# Mutating a nanobody against molybdopterin synthase

The target was the catalytic subunit of a bacterial molybdopterin synthase.

Target sequence: MICRIVETPIDVQALAAQVEEAGAGAVCTFAGLVRNHSRGQRVTHLEYHAYREMAEKKLRQVAEEIAERFGVTRLAVEHRVGVLRIGEVAVGIAAASPHRDAAFKACRYAIDRIKQIVPIWKKEFGEDGAVWVEECAVDAPSARESEPPPN

Starting nanobody, numbered sequentially along the chain: QVQLQESGGGLVQPGSSLRLSCAASGFTFSKYFMHWVRQAPGKGPEWVSSISDDGDFTNYATSVKGRFSISRDNPSKTLYLQMNSLRPEDSAVYYCAADGFFEDSSGNRYRSYRGQGTQVTVSS

Predicted complex (target, then binder):
């Protein structure tokens, strides 16, 4: 089990290799990439910041939830901080399981849960300057209880 | 050589306010995000709030949003936490923290550092 905040480029294939084992029938990976637009505006690059100690604690919490809910213990998660350019990997996830359904659920749950509870923030740099994005609600209730209203 | 000294804690009644201070030295305070973390007896540390290096971006845990306000004064190298409408569940040791691969004035690198803490007790 790997749960890290890193300053260096993420290699998603290396994460997959770290969770592979002979008994696993499936490996599922997710790569969150830096896009060239957000909120209807062009983005030239991002800067990620984290409270690393608490972020890694919360990443371990996500991993424990996944093990309990889906029986998946072969999980690797890395989130990068610092300045990231278009196309770079901001978050990498790999999950291995004997069963493909559990591997898919683990990856999906991991990325959704990270966005809900892990104290990681991003600054988006565009043509008109830079904006901090507040997307993390640490210790937020489950998404089912707090479904957002329509626009 | 990094030093973070919290102060301003105390024993108060529910609904009261307190202002915590944190004096920083031994690193370039104005270059780094600063954080408040609290820890109740028998529990793990809980993130409370963070503020950007220039003070223009702040964020709060859901449990304190709307009641707590983080601020900083870079010239005096001081971090603050204004705590309003205090509740018994806010009782904890409060720590000022620097985190995120920072460097002190001697070139030593840290992943994180927090002070000794200040006790806040809200008696029901």
């Amino acid at each position: 089990m790997i749960c890290r905040i890193v300053e260096t480029p993420i290699d998603v294939q290396a994460l997959a290799a770290q969770v592979e084992e002979a008994g696993a029938g499936a490996v599922c990976t997710f790569a969150g990439l830096v896009r060239n637009h957000s909120r209807g505006q062009r983005v030239t690059h991002l800067e990620y910041h984290a409270y690393r100690e608490m972020a890694e604690k919360k990443l371990r919490q996500v991993a424990e939830e996944i093990a309990e809910r889906f029986g998946v213990t072969r999980l690797a998660v890395e989130h990068r901080v610092g300045v990231l350019r278009i196309g770079e990997v901001a978050v990498g996830i790999a999950a291995a399981s004997p069963h493909r359904d559990a591997a898919f659920k683990a990856c999906r749950y991991a990325i959704d849960r990270i966005k809900q509870i892990v104290p990681i923030w991003k600054k988006e740099f565009g043509e008109d300057g830079a904006v901090w994005v507040e997307e993390c609600a640490v210790d937020a209730p489950s998404a089912r209880e707090s479904e957002p209203p329509p626009n | 050589q990094v030093q973070l000294q919290e102060s301003g804690g105390g024993l108060v009644q529910p609904g009261s306010s307190l202002r915590l201070s944190c004096a920083a030295s031994g690193f370039t305070f104005s270059k780094y995000f600063m954080h408040w973390v609290r820890q109740a007896p028998g529990k793990g540390p809980e993130w409370v709030s963070s503020i950007s290096d220039d003070g223009d971006f702040t964020n709060y845990a859901t449990s304190v949003k709307g009641r707590f306000s983080i601020s900083r004064d870079n010239p005096s190298k001081t971090l603050y936490l204004q705590m309003n409408s205090l509740r018994p569940e806010d009782s904890a040791v409060y720590y000022c923290a620097a985190d995120g691969f920072f460097e002190d004035s001697s070139g030593n690198r840290y992943r994180s550092y927090r002070g000794q803490g200040t006790q806040v007790t809200v008696s029901s």

Every structure and outcome here was predicted by a model, not measured in an experiment.

## Variant 1: D99Y and F101D

The predicted verdict on D99Y and F101D, both in the binder's CDR3 loop, was destabilizing for binding. Binder Asp99 had rested against target Tyr51 and Arg52 and hydrogen-bonded to the latter's backbone, while binder Phe101 lay against target Glu7 and Arg52.

The variant could not be placed reliably. A bulky tyrosine may have crowded the site, or the new aspartate may have repelled Glu7. The starting design remained the template, the best design so far and the base for further mutations.

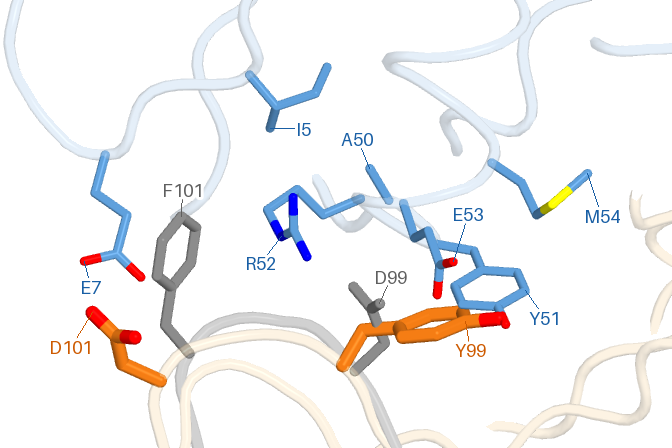
D99Y and F101D laid onto the earlier pose near target Glu7, Tyr51 and Arg52, with old side chains gray, new ones orange and target residues blue. Dashes in these pictures mark polar contacts in a single prediction; some don't hold up in repeat predictions, and the text doesn't count them.

## Variant 2: G100Q and R111E

When the binder took on G100Q and R111E in CDR3, the predicted result was an improvement in binding. Gly100 had made no steady contact, and Gln100 only grazed target His49. Arg111 had formed a salt bridge with target Glu56 but also sat near the positive target Arg52; Glu111 had no lasting partner.

The pose shifted. Binder Asn108 and Tyr110 gained hydrogen bonds to the backbones of target Glu7 and Arg52, respectively, while the losses included binder Asp99's bond to Arg52. Relieving charge repulsion may have let the loop resettle, though neither mutation was tested alone. Both entered the template.

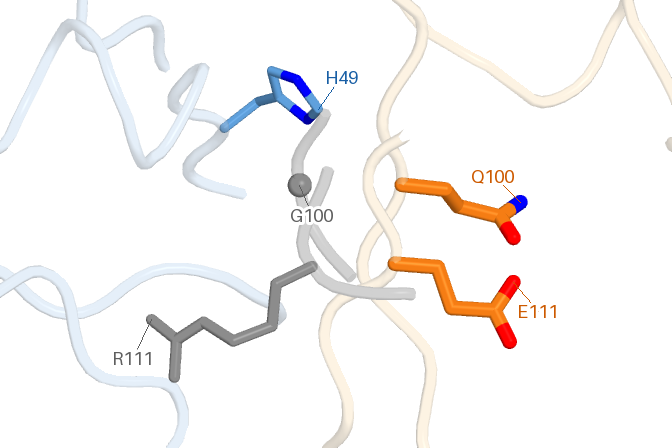
G100Q and R111E with target His49, the old binder laid onto the new pose.

## Variant 3: F57A and N108K

The takeaway for F57A in CDR2 and N108K in CDR3 was that predicted binding deteriorated sharply. Binder Phe57 had leaned on target Trp121, Trp132 and Glu134, and binder Asn108 had held target Glu7. No dependable pose emerged afterward. Losing an aromatic ring beside two tryptophans was a tempting explanation, but a paired change could not establish it. The template stayed.

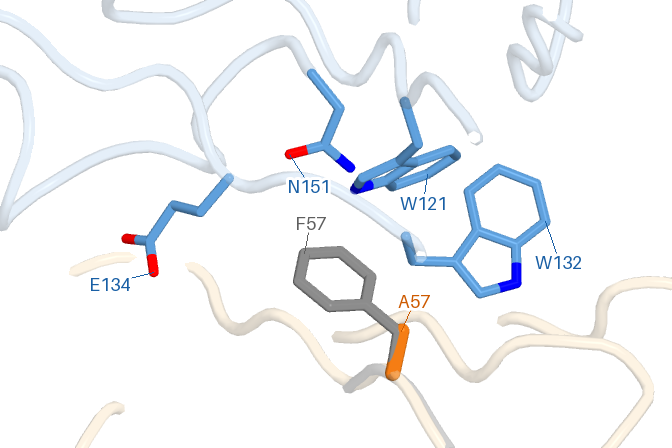
F57A laid onto the earlier pose beside target Trp121, Trp132 and Glu134.

## Variant 4: D56A and N108K

Carrying D56A in CDR2 and N108K, the binder formed a modelled interaction stronger than the template's. Binder position 56 had no steady contact before or after. Lys108 kept the hydrogen bond to the backbone of target Glu7 but lost asparagine's packing there.

These contacts did not explain the gain. One possibility is that removing an acid and adding a base suited a site bearing target Glu7 and Glu134. Both mutations were carried forward.

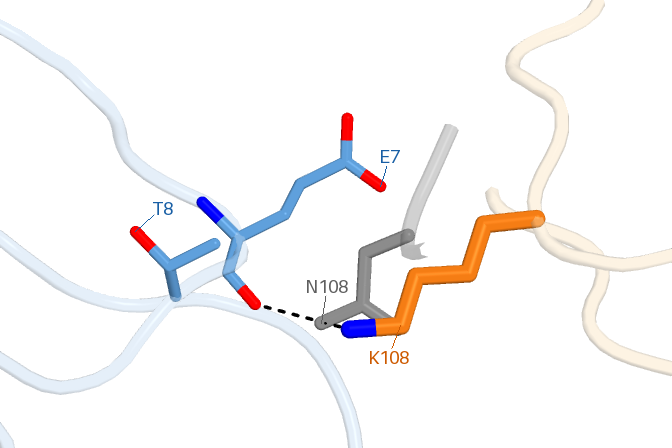
N108K beside target Glu7 and Thr8.

## Variant 5: T58R and Q100S

T58R in CDR2 and Q100S in CDR3 were expected to leave the complex about as strong as before. Neither residue at binder position 58 engaged the target, and Ser100 brushed target His49 as lightly as glutamine had. Binder Thr62 gained hydrogen bonds to target Asp139, and binder Trp47 traded target Pro119 for Val138, with no evident net benefit. Neither mutation was kept.

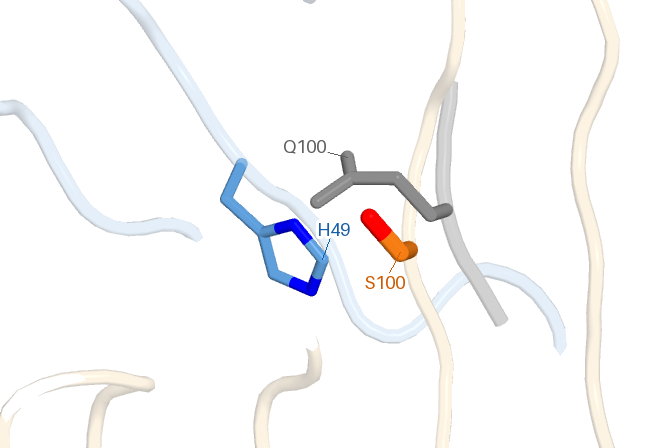
Q100S beside target His49.

## Variant 6: E103Y

For E103Y in CDR3, the computed verdict was neutral for binding. Binder Glu103 had lacked a stable partner, whereas tyrosine settled against target Gly82 and hydrogen-bonded to its backbone. The new contact may only have repaid the cost of ordering a loop residue and displacing water. The template did not change.

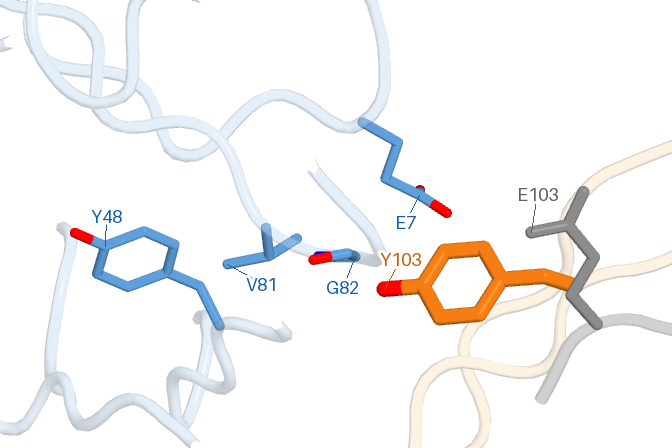
E103Y near target Glu7, Tyr48, Val81 and Gly82.

## Variant 7: F33I and S52R

Giving the binder F33I in CDR1 and S52R in CDR2 resulted in a large predicted loss of binding. Binder Phe33 had nestled against target His49, Trp121 and Trp132, and binder Ser52 also touched Trp132. The variant had no trustworthy placement. Isoleucine lacks a flat face to offer these rings, and arginine needs much more room than serine, so either could have contributed. Both were dropped.

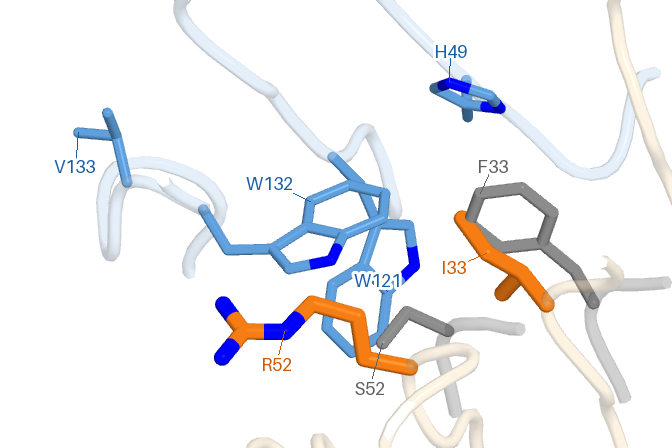
F33I and S52R near target His49, Trp121 and Trp132.

## Variant 8: F57A

The takeaway for F57A alone was that predicted binding improved. Binder Ala57 gave up the ring's contacts with target Trp121 and Glu134, kept Trp132 and added Val133. Binder Trp47 regained target Tyr51, and binder Lys108 now packed against target Glu7. The smaller side chain may have allowed a closer fit, and this became the template.

This sequence differed from variant 3 only by D56A. A position with no steady target contact therefore separated two very different predictions, a reminder that mutations depend on their background.

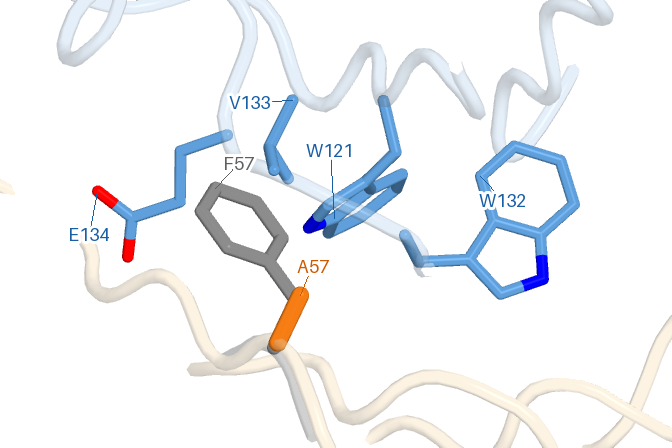
F57A beside target Trp121, Trp132, Val133 and Glu134.

## Variant 9: F101Q and Y110T

With F101Q and Y110T in CDR3, the binder's modelled interaction was far weaker than the template's. Phe101 had spanned target Glu7, His49, Arg52 and Val81. Glutamine kept His49 and Val81 and added hydrogen bonds to the backbones of target Tyr48 and Ala50. Thr110 lost tyrosine's backbone bond to target Arg52 and only skimmed that residue and Glu7.

Binder Asp99 also left target Tyr51, and binder Lys108 approached the like-charged target Arg80. The new polar bonds apparently could not replace two broad aromatic surfaces, and the template stood.

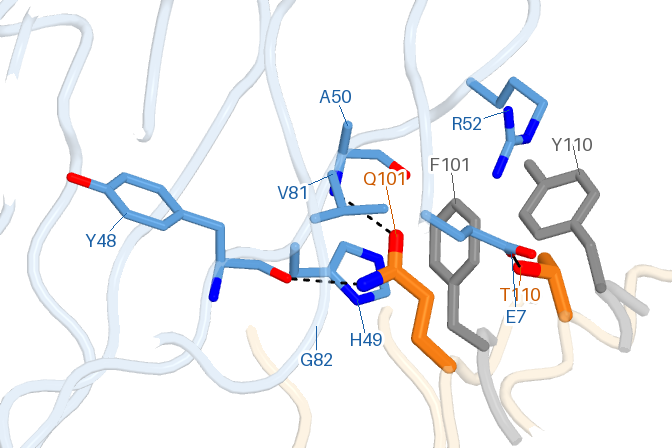
F101Q and Y110T among target Glu7, Tyr48, His49, Ala50, Arg52 and Val81.

## Variant 10: D53R

D53R in CDR2 was expected to weaken the complex. Binder Asp53 had hydrogen-bonded to target Trp132. Arginine instead formed salt bridges with target Glu47 and Glu134 and a backbone hydrogen bond to Glu134, while sitting near the positive target Lys123.

The pose moved, binder Phe33 and Ser52 both lost Trp132, and binder Asp54 came close to the negative Glu134. Releasing the tryptophan and bringing like charges together probably cost more than the salt bridges returned. The template kept Asp53.

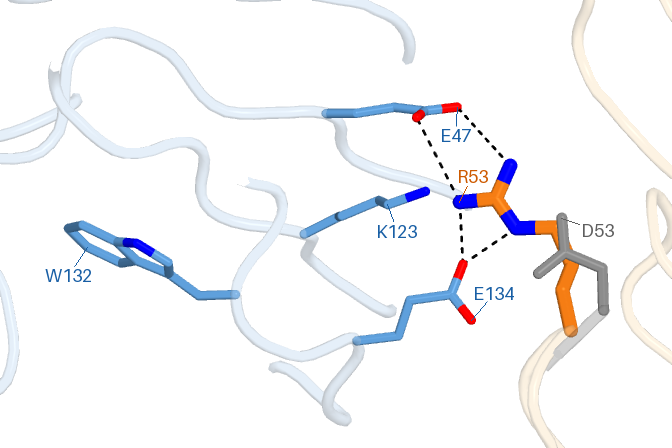
D53R with target Glu47, Lys123, Trp132 and Glu134.

## Variant 11: Q100S and F101P

The predicted verdict on Q100S and F101P in CDR3 was strongly destabilizing for binding. Binder Gln100 had hardly met target His49, while binder Phe101 had covered the patch around target Arg52 and Val81. No convincing pose remained.

Because Q100S had been tolerated in variant 5, albeit in another background, proline was the likelier cause: it removes the aromatic ring and constrains the backbone. The pair was discarded.

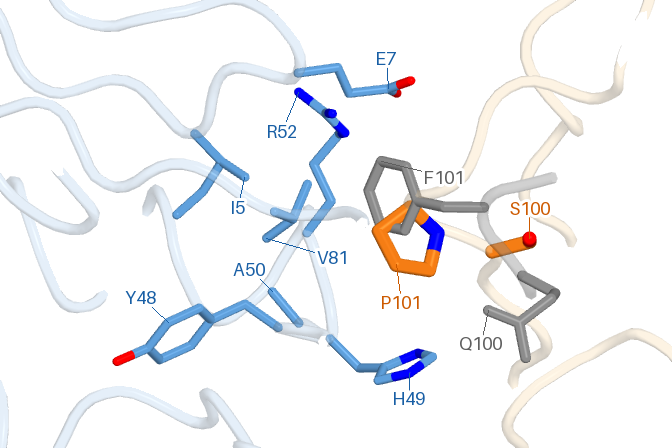
Q100S and F101P near target Glu7, His49, Arg52 and Val81.

## Variant 12: D99S and Y110D

When the binder took on D99S and Y110D in CDR3, the computed result was a steep loss of binding. Ser99 preserved the hydrogen bond that Asp99 made to target His49 in this template, but not its packing against target Tyr51. Asp110 exchanged tyrosine's backbone bond to target Arg52 for a salt bridge with it, and lay near the negative target Glu7.

Binder Trp47, Ala57 and Phe101 lost target Tyr51, Val133 and His49, respectively. Pairing a charge with Arg52 seemingly could not offset the nearby repulsion and altered packing. The template was retained.

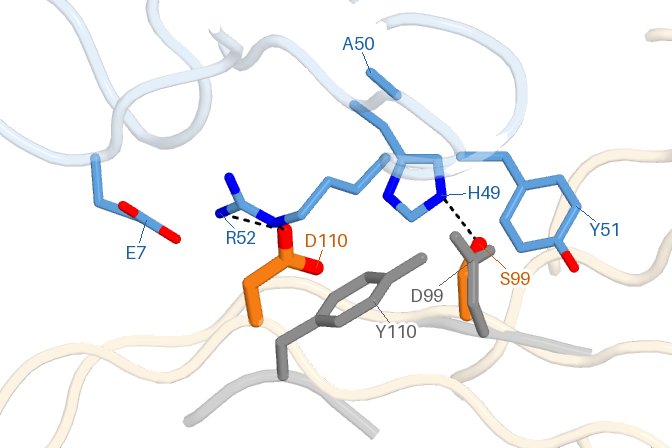
D99S and Y110D near target Glu7, His49, Tyr51 and Arg52.

## Variant 13: F33Q and Q100H

For F33Q in CDR1 and Q100H in CDR3, the takeaway was that modelled binding deteriorated greatly. Binder Phe33 had met target His49 and both tryptophans, whereas binder Gln100 had offered little contact. The variant could not be positioned with confidence. Putting a polar amide against that aromatic cluster was a plausible cause, although histidine's share was unknown. Neither mutation advanced.

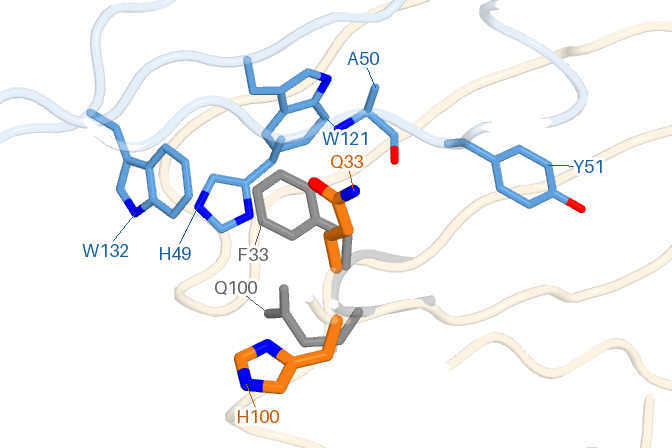
F33Q and Q100H near target His49, Tyr51, Trp121 and Trp132.

## Variant 14: S112R

Carrying S112R in CDR3, the binder formed a predicted interaction that roughly matched the template's. Serine had just grazed target Tyr51, and arginine just grazed target Glu53 without forming a salt bridge. The position seemed too peripheral for the added charge to matter, and the template kept Ser112.

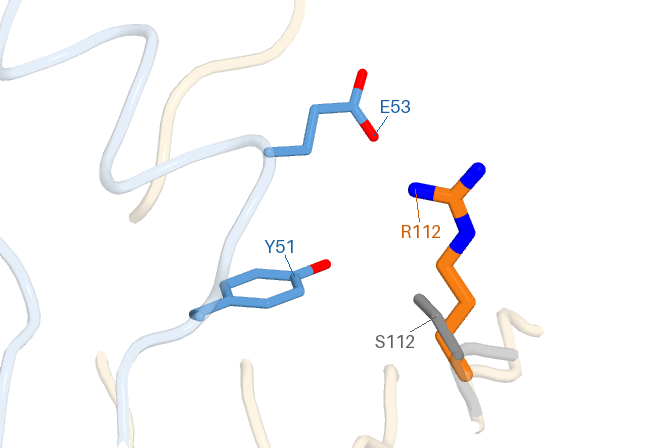
S112R near target Tyr51 and Glu53.

## Variant 15: D99Q

D99Q in CDR3 was expected to weaken the complex severely. Glutamine lay against target Ala50 and Tyr51 but lost aspartate's hydrogen bond to target His49. The pose shifted, and binder Trp47, Ala57 and Phe101 lost the same contacts as in variant 12. Gains such as a hydrogen bond from binder Asp54 to target Trp132 did not compensate.

This single mutation suggested that aspartate's short reach, its charge or both helped seat the wider interface. Asp99 stayed.

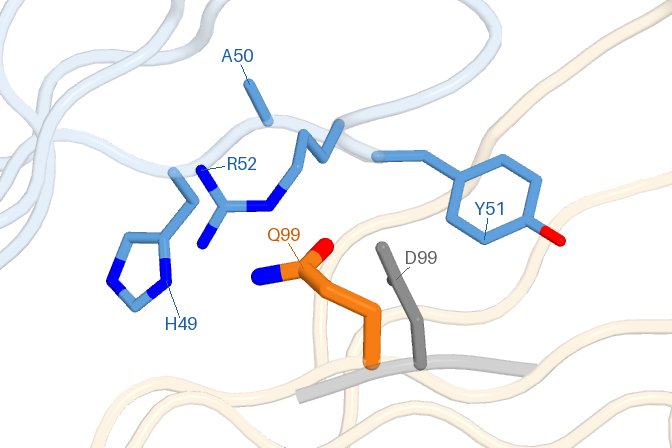
D99Q beside target His49, Ala50, Tyr51 and Arg52.

## Variant 16: F33I and D99Y

The computed verdict on F33I in CDR1 and D99Y in CDR3 was destabilizing for binding. Binder Ile33 still reached all three of phenylalanine's partners. Binder Tyr99, like glutamine, rested on target Ala50 and Tyr51 without bonding to His49, and the same three contacts elsewhere disappeared. That recurring pattern pointed toward position 99, though isoleucine could not be cleared. The template held.

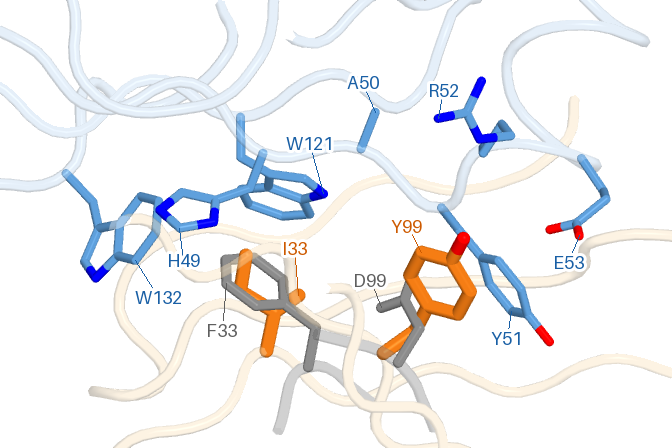
F33I and D99Y among target His49, Ala50, Tyr51, Trp121 and Trp132.

## Variant 17: F33Y and S50R

Giving the binder F33Y in CDR1 and S50R in CDR2 brought a large predicted loss of binding. Binder Tyr33 kept target His49 and Trp132 but lost Trp121, which binder Arg50 touched as serine had.

In the shifted pose, binder His35, Trp47 and Asn59 made new contacts with Trp121. However, Trp47 left target Tyr51 and Pro119, and binder Asp53 lost its bond to Trp132. Added bulk may have pushed the surfaces out of register. Neither mutation was adopted.

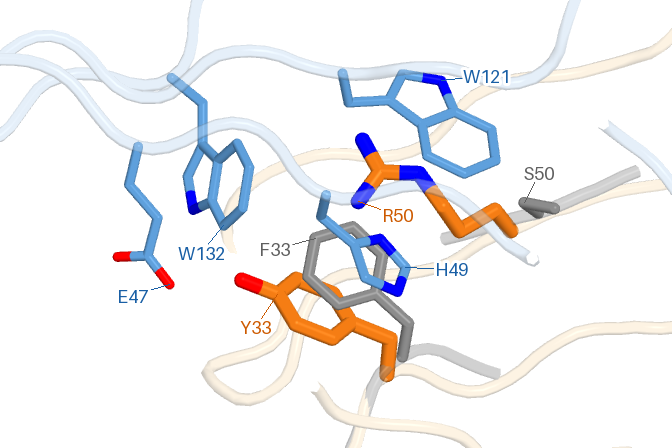
F33Y and S50R near target Glu47, His49, Trp121 and Trp132.

## The final design and what the target wants

The best design was variant 8, carrying D56A, F57A, G100Q, N108K and R111E. It was predicted to bind far better than the start, with moderate confidence in its modelled interface.

Final sequence: QVQLQESGGGLVQPGSSLRLSCAASGFTFSKYFMHWVRQAPGKGPEWVSSISDDGAATNYATSVKGRFSISRDNPSKTLYLQMNSLRPEDSAVYYCAADQFFEDSSGKRYESYRGQGTQVTVSS

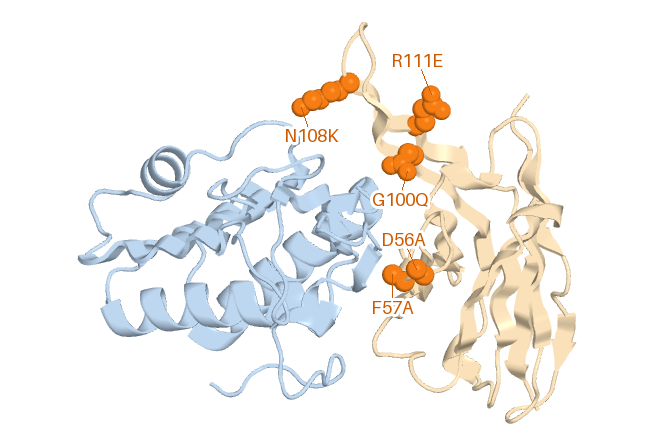
The whole final complex, with the target pale blue, the binder pale orange and side chains that differ from the start as orange spheres.

The predictions favored close coverage of the target's aromatic residues. Binder Phe33 met target His49, Trp121 and Trp132, supported by small side chains at binder positions 50, 52 and 57 and a hydrogen bond from binder Asp53. Ala57 was favored in the background that also had Ala56. Binder His35, Val37 and Trp47 covered the patch at target Tyr51 and Met54, though they were never mutated.

In CDR3, the predictions favored a short acid at 99, bonded to target His49, and aromatic rings at 101 and 110 around target Arg52. Either asparagine or lysine at 108 could hold the backbone of target Glu7. The evidence for Asp53 and Asp99 came from single mutations, while that for the aromatic rings and serines came from pairs and was less certain. Binder positions 58, 100, 103 and 112 tolerated at least some change.

The models argued against arginine at binder positions 50, 52 or 53, against replacing Asp99, and against giving up Phe33, Phe101 or Tyr110. New salt bridges and hydrogen bonds did not rescue predicted binding when that central packing was disturbed.